Designing a minibinder against a YbjN domain-containing protein

The target is a YbjN domain-containing protein from Planctomycetia, possibly just one domain of it: MTAAYEELIHLLDEREIGYSASDDQAIRTDLRGEVGTYRIVAKVETEVDLFQVFGYSPLRVPEGCRPAIAEAVARANYGLRLGKFELDLDDGELRFQMAQILTFDTVGEDAIDRMIGTAINMLDMYLPAFLSVIYANELPKDAVGRVESACRRPSQTEGEDPEAGE

The starting binder has 79 residues and three helices: DFGDDDESFEDFEEKFEELRELFEKVLENHPQYYGFSEEEIEELFEQFEEFFEEMFESGSPKGIKLLERLIEAFKRKLQ

Predicted complex (target, then binder):
């Protein structure tokens, strides 16, 4: 068990967040944002020295909307400093992904917390745009532009509650 | 006049039903939606209901505003 995985588990336990763990140093949990509930997958991949966080949209993109959502994803991603939205064009799965390279098998609990919070925050920010494209057939440029204007230009991710120490 | 705890389940249900009806009308009138299979339309409705029911149960103030925004967008599509 790597130090990064121990940091991840310690963080989740300290926050009293329920999760399921796999044999491969991965966890899965559902976390509520302001707009949706997102499946969070966090995993340590020691063979490639990566720590990854995925946040999954609760909604799949119907086949007819996938080209429009692909454009919306491209527009959203262009301004992001870290992480990206990913759309699986074969099954409509939409997710936000962040990764960090491990150094000496560690990431740090604060960094892990920020990565998870960023995934939730980015999904909260952009899901309304994606929903407008899917359900209201809004043009991707207009939908993404509107949410970015409300949140000032390309969002810089910040910890949601920089609750000072413990 | 009412506190947030008095926002009724009925108000949410009314907006949800309005959005559902508008959604069906938009599907009938827009070429993009004319390409959806019946299975895709059913999937859209299932995801739509599940998502907004969960948002309502969470008490999120952003959920109602999102419903209102979608209703306005659909109304504009229908003229």
């Amino acid at each position: 068990m790597t130090a990064a995985y121990e940091e991840l588990i310690h963080l989740l336990d300290e926050r009293e967040i329920g999760y399921s763990a796999s044999d491969d140093q991965a966890i899965r949990t559902d976390l509520r944002g302001e707009v949706g509930t997102y499946r969070i997958v966090a995993k340590v991949e020691t063979e490639v020295d990566l720590f990854q966080v995925f946040g999954y949209s609760p909604l799949r993109v119907p086949e007819g909307c996938r080209p429009a959502i692909a454009e919306a994803v491209a527009r959203a991603n262009y301004g992001l400093r870290l992480g990206k939205f990913e759309l699986d064009l074969d099954d409509g799965e939409l997710r936000f992904q962040m990764a960090q390279i491990l150094t000496f098998d560690t990431v740090g609990e604060d960094a892990i917390d920020r990565m998870i919070g960023t995934a939730i925050n980015m999904l909260d920010m952009y899901l309304p745009a994606f929903l407008s494209v899917i359900y209201a057939n809004e043009l991707p440029k207009d939908a993404v532009g509107r949410v970015e204007s409300a949140c000032r230009r390309p969002s810089q991710t910040e910890g949601e509650d920089p609750e000072a120490g413990e | 006049d009412f506190g947030d705890d008095d926002e009724s389940f009925e108000d949410f249900e009314e907006k949800f039903e309005e959005l559902r009806e508008l959604f069906e009308k938009v599907l009938e009138n827009h070429p993009q939606y004319y390409g959806f299979s019946e299975e895709e339309i059913e999937e859209l409705f299932e995801q739509f209901e599940e998502f907004f029911e969960e948002m309502f149960e969470s008490g999120s103030p952003k959920g109602i505003k999102l419903l209102e925004r979608l209703i306005e967008a659909f109304k504009r599509k229908l003229q």

The site on the target includes the loop residues V35, P58, L59 and P62 and a helical stretch from L127 to A136, with charged or polar residues such as R32, E34, E63 and N137 nearby. Every structure and outcome here comes from prediction, with nothing measured in a lab. Each mutant is built on the running best and compared with it, and all replacements are in the binder.

What do L44W and M55K do together in helix 2? The mutant scores below the starting design. L44 lies against target P62 and Y135, and M55 against target V35. The mutant cannot be placed reliably, so its contacts are unknown. Tryptophan may be too bulky, or lysine too polar for a valine neighbor.

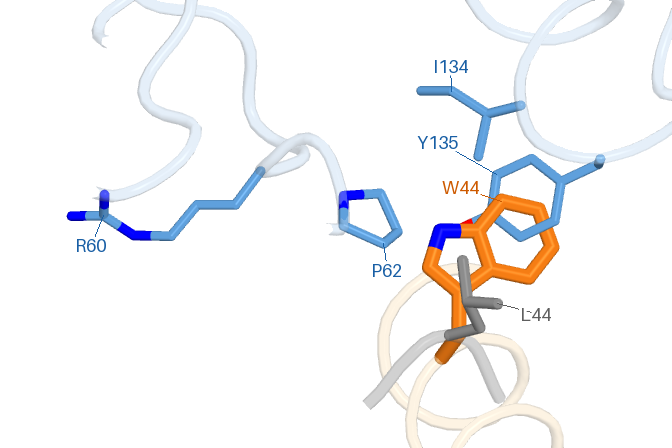
L44W laid onto the earlier pose, with the old side chain gray, the new one orange and target R60, P62, I134 and Y135 blue. Dashes in these pictures mark polar contacts in a single prediction; the discussion ignores those that don't recur across predictions.

What is the effect of Y33I, in the loop after helix 1? Predicted affinity is about the same, and tyrosine stays. Y33 hydrogen-bonds to the backbone of target Y135 and N137, while isoleucine makes no lasting contact, which suggests those bonds contribute little.

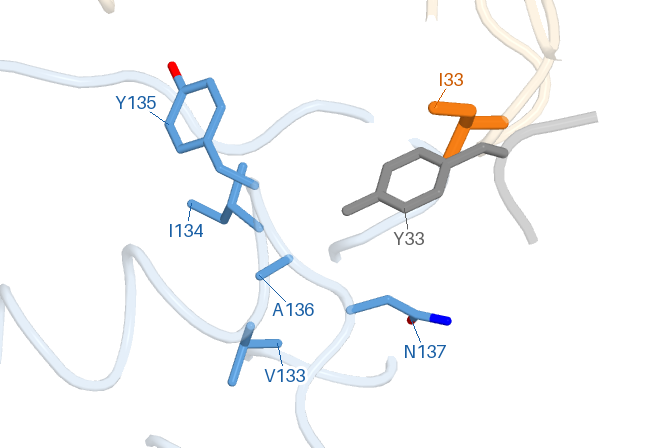
Y33I with target V133 through N137.

How do R69A and A73I fare in helix 3? The pair is computed to be favorable and becomes the running best. Alanine removes a positive charge from beside target R146. Isoleucine packs against target A136 and E138, where A73 only grazes A136. Less repulsion, fuller packing or both could be responsible.

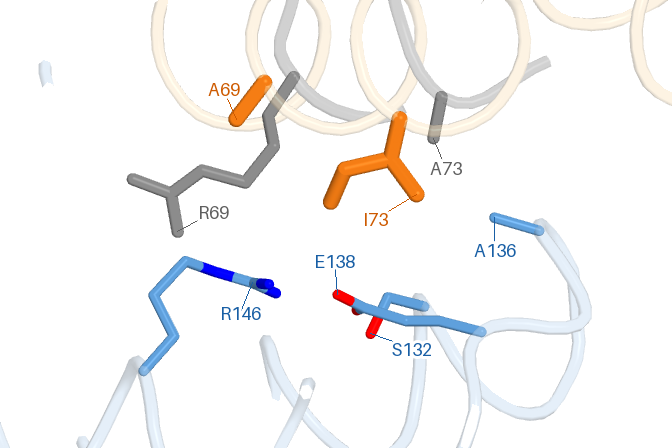
A73I and R69A with target S132, A136, E138 and R146.

What follows from L66E with I73D, on the same helix? Predicted affinity is far lower, and the mutant is dropped. L66 rests on target P128, and I73 on target A136 and E138. No trustworthy pose emerges, but both replacements trade nonpolar packing for an acid, and D73 might also repel target E138.

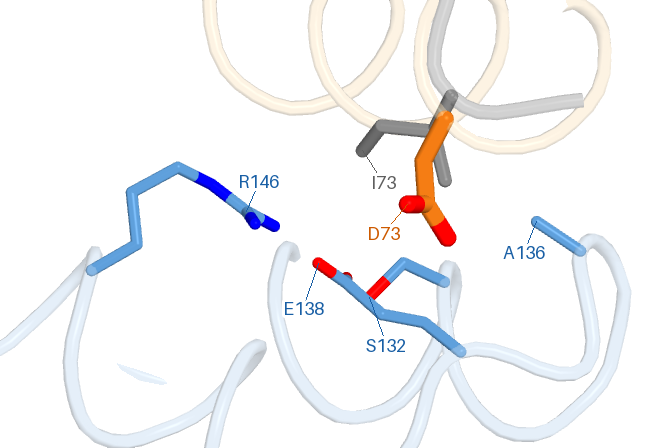
I73D laid onto the earlier pose, with target S132, A136, E138 and R146.

What about F74Q, also in helix 3? It scores above the running best and is kept. Phenylalanine packs against target Y135 and A136. Glutamine retains the A136 contact and hydrogen-bonds to the backbone of Y135, while binder V26, F48 and L70 gain contacts. An amide plausibly suits this spot because backbone groups at a helix end often have hydrogen bonds to spare.

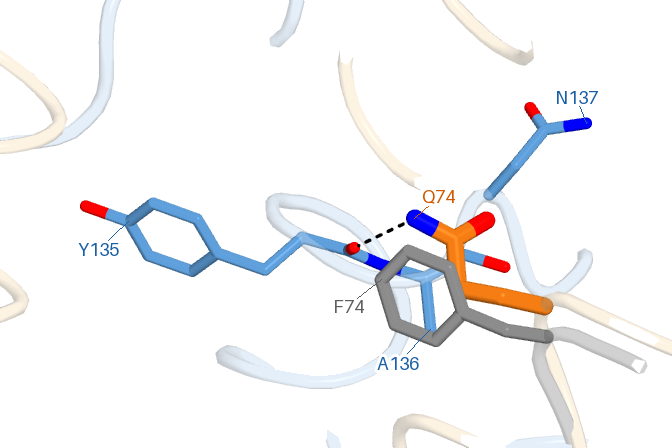
F74Q with target Y135, A136 and N137.

How does the loop replacement F36M combine with F51V in helix 2? The mutant scores level with the running best and is set aside. Methionine mostly loses F36's contact with target P62. F51 spans target V35, P58, L59, L127 and L131, whereas valine reaches only P58 and L59. New contacts from binder Q32 to target C65 and V133 may compensate.

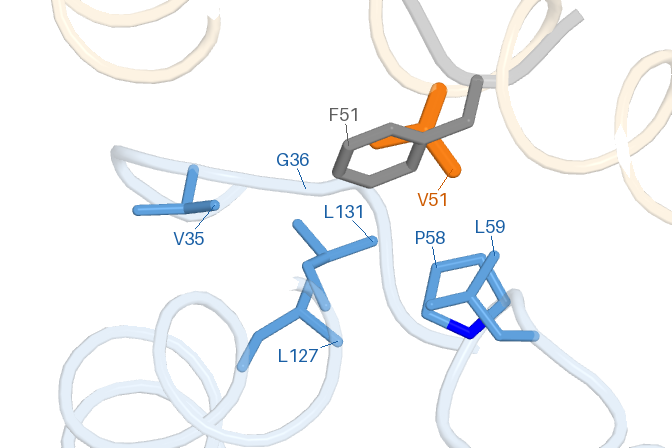
F51V with target V35, P58, L59, L127 and L131.

What happens with F48M and F51W in helix 2? The combination is computed to be unfavorable. Methionine keeps F48's contact with target Y135 but loses L131. Tryptophan retains the partners of F51 and adds a hydrogen bond to the backbone of target V35. The larger ring may fit awkwardly, but the contacts do not settle the cause.

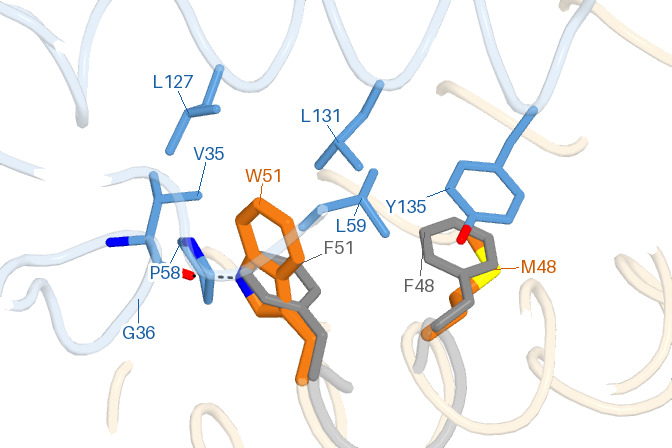
F51W and F48M with target V35, P58, L59, L127, L131 and Y135.

And F36E with F51Q? This mutant scores below the running best. E36 keeps the contact with target P62 and forms salt bridges to target R60 and R66, though it sits near the like charge of target E63. Q51 touches only target P58, and binder Q47 loses its hold on target L59, R60 and Y135. The salt bridges apparently cannot repay these losses.

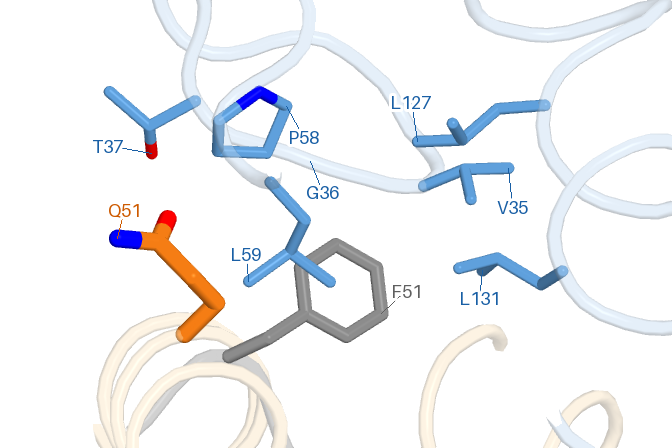
F51Q with target V35, P58, L59, L127 and L131.

What does Q32K do in the loop after helix 1? It is computed to be neutral and is not adopted here. Glutamine only brushes target G64 and N137, while lysine hydrogen-bonds to N137. Such a bond may gain little over the bonds both groups could make with water.

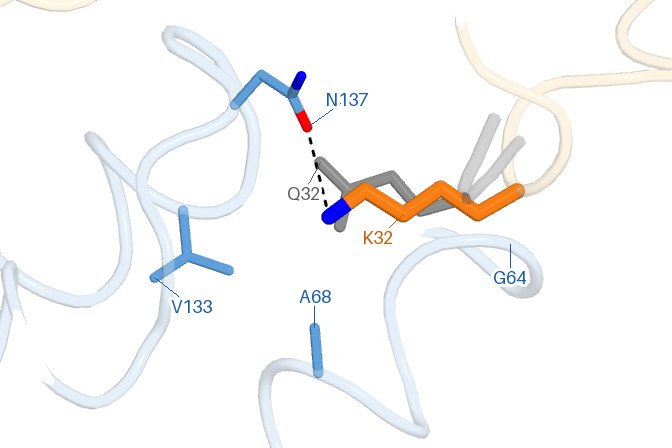
Q32K with target G64, A68, V133 and N137.

How does K77N fare near the end of helix 3? Predicted affinity is higher, so N77 is carried forward. Lysine leans on target N137, whereas asparagine hydrogen-bonds to the backbone of target A136. As with Q74, an amide seems well matched to the end of this target helix.

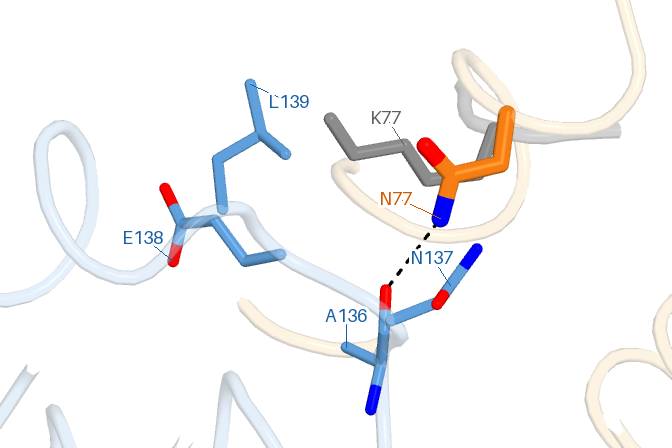
K77N with target A136, N137, E138 and L139.

What comes of V26T in helix 1 with L44D in helix 2? The pair scores below the running best. Threonine loses V26's faint contact with target N137. Aspartate keeps L44's contacts with target P62 and Y135 and adds a hydrogen bond to Y135. Stripping water from a charge between those rings may cost more than the bond returns, though the replacements are not tested separately.

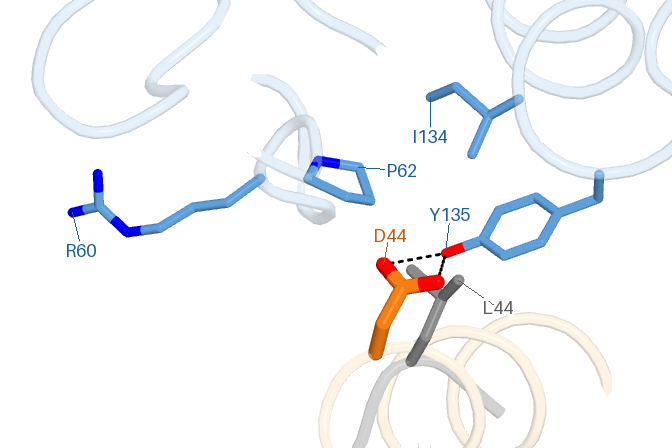
L44D with target R60, P62, I134 and Y135.

What is the effect of E54Q in helix 2? Predicted affinity hardly moves, and glutamate stays. E54 has a salt bridge to target R32 and a hydrogen bond to target T37, while glutamine only skims both. These polar links appear dispensable.

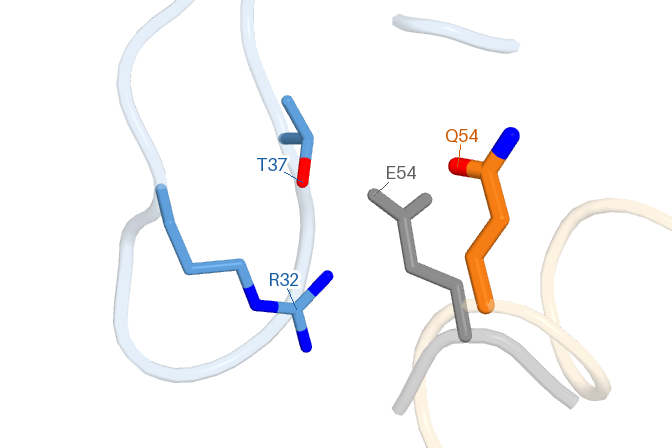
E54Q with target R32 and T37.

What happens when Q32K is paired with F48L? The mutant is computed to be favorable, and both replacements are kept. Where Q32 grazes target N137, K32 hydrogen-bonds to it and to the backbone of target V133, and packs against target G64 and C65. L48 keeps F48's contact with target Y135 but gives up L131, which binder L70 now reaches. Since Q32K alone was neutral on an earlier background, the gain may need L48 or the combination.

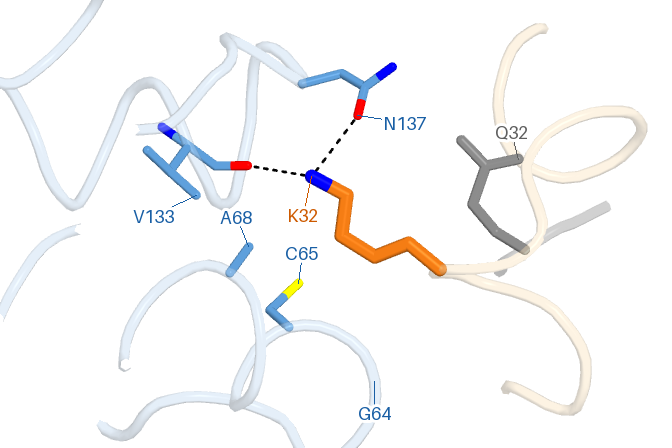
Q32K with target G64, C65, V133 and N137, the old binder laid onto the new pose.

What about G59Y, in the loop between helices 2 and 3? The mutant scores on a par with the running best and is left behind. Neither residue makes steady contact with the target, so the ring presumably has nothing to pack against.

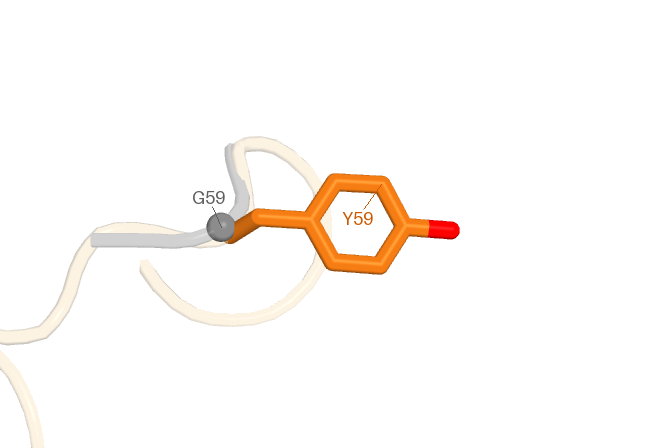
G59Y, with no target residue close enough to draw.

How do E54D and S58F fare in helix 2? Together they are computed to be neutral, and neither is kept. Aspartate preserves the hydrogen bond to target T37 and makes a salt bridge to target R32, which E54 lacks in the current model. Phenylalanine rests on that arginine just as serine does. This edge again seems to matter little.

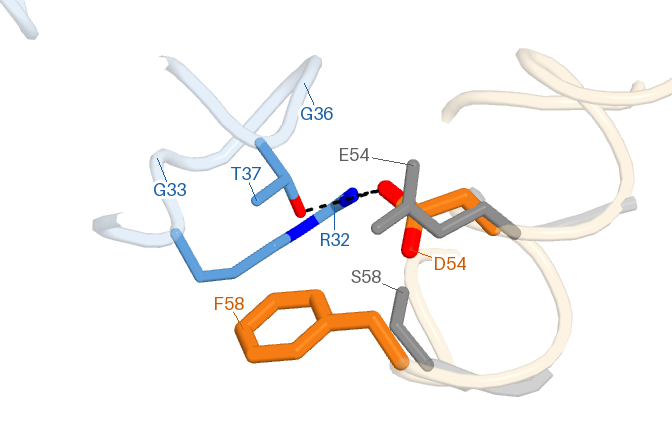
E54D and S58F with target R32, G33, G36 and T37.

What does V26L do in helix 1? It scores above the running best and takes its place. Valine scarcely reaches target N137, while the longer leucine packs against target A136. That nonpolar contact may explain the gain, although binder Y33, F45 and L70 each lose a contact.

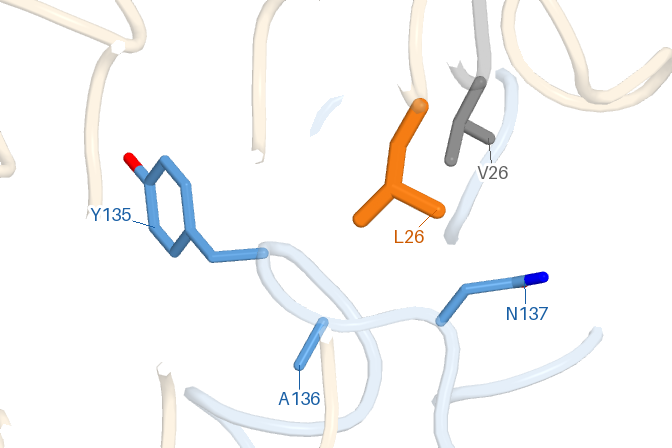
V26L with target Y135, A136 and N137.

What follows from M55A in helix 2? Predicted affinity is essentially unchanged, and methionine stays. Alanine gives up M55's packing on target V35 and only grazes target R32. Binder F51 still covers V35, which may make the methionine redundant.

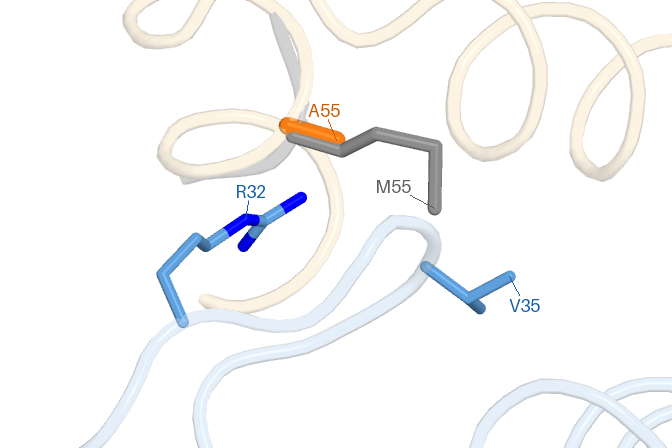
M55A with target R32 and V35.

How do Q47V and F51Y combine in helix 2? Predicted affinity is lower. Valine keeps the contact with target L59 but loses Q47's hydrogen bonds to target Y135 and the backbone of target R60. Tyrosine preserves F51's packing and hydrogen-bonds to the backbone of target V35. Losing the amide is a plausible cause, though the added hydroxyl could also be costly.

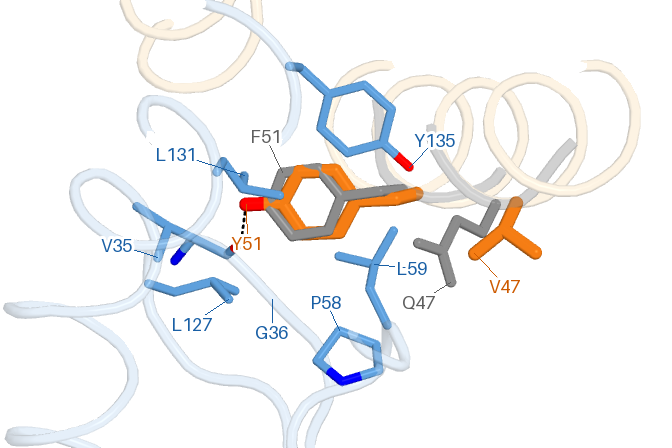
F51Y and Q47V with target V35, P58, L59, L127, L131 and Y135.

The best design carries V26L, Q32K, F48L, R69A, A73I, F74Q and K77N. It scores far above the start, and its interface is predicted with confidence: DFGDDDESFEDFEEKFEELRELFEKLLENHPKYYGFSEEEIEELFEQLEEFFEEMFESGSPKGIKLLEALIEIQKRNLQ

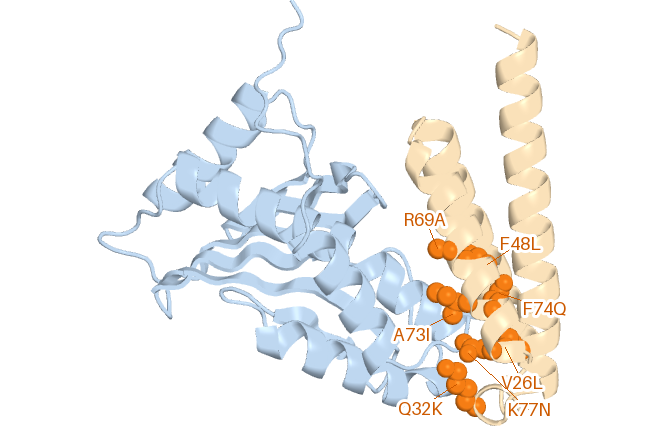
The final complex, with the target pale blue, the binder pale orange and side chains that differ from the start as orange spheres.

Against this target, the predictions favor nonpolar packing backed by well-placed hydrogen bonds. Binder F23, L44 and L48 surround target Y135, and L26 and I73 meet target A136. Binder L66 and L70 lie along target P128, L131 and S132. Binder F51 covers the patch around target V35, P58 and L59. A mutant with valine there holds level, while those with tryptophan, tyrosine or glutamine score lower, always alongside another replacement.

Amides are favored at binder positions 74 and 77, where they bond to the target backbone from Y135 to N137. Binder Q47 and K32 also reach the backbone, at target R60 and V133, though their separate worth is less certain. Binder positions 33, 54, 58 and 59 tolerate the changes tried, and position 55 accepts alanine.

With the caution that the evidence comes from paired replacements, the predictions argue against acids at binder positions 44, 66 and 73, a bulky ring at 44, and a positive charge facing target R146. An added hydrogen bond or salt bridge is no guarantee of higher predicted affinity.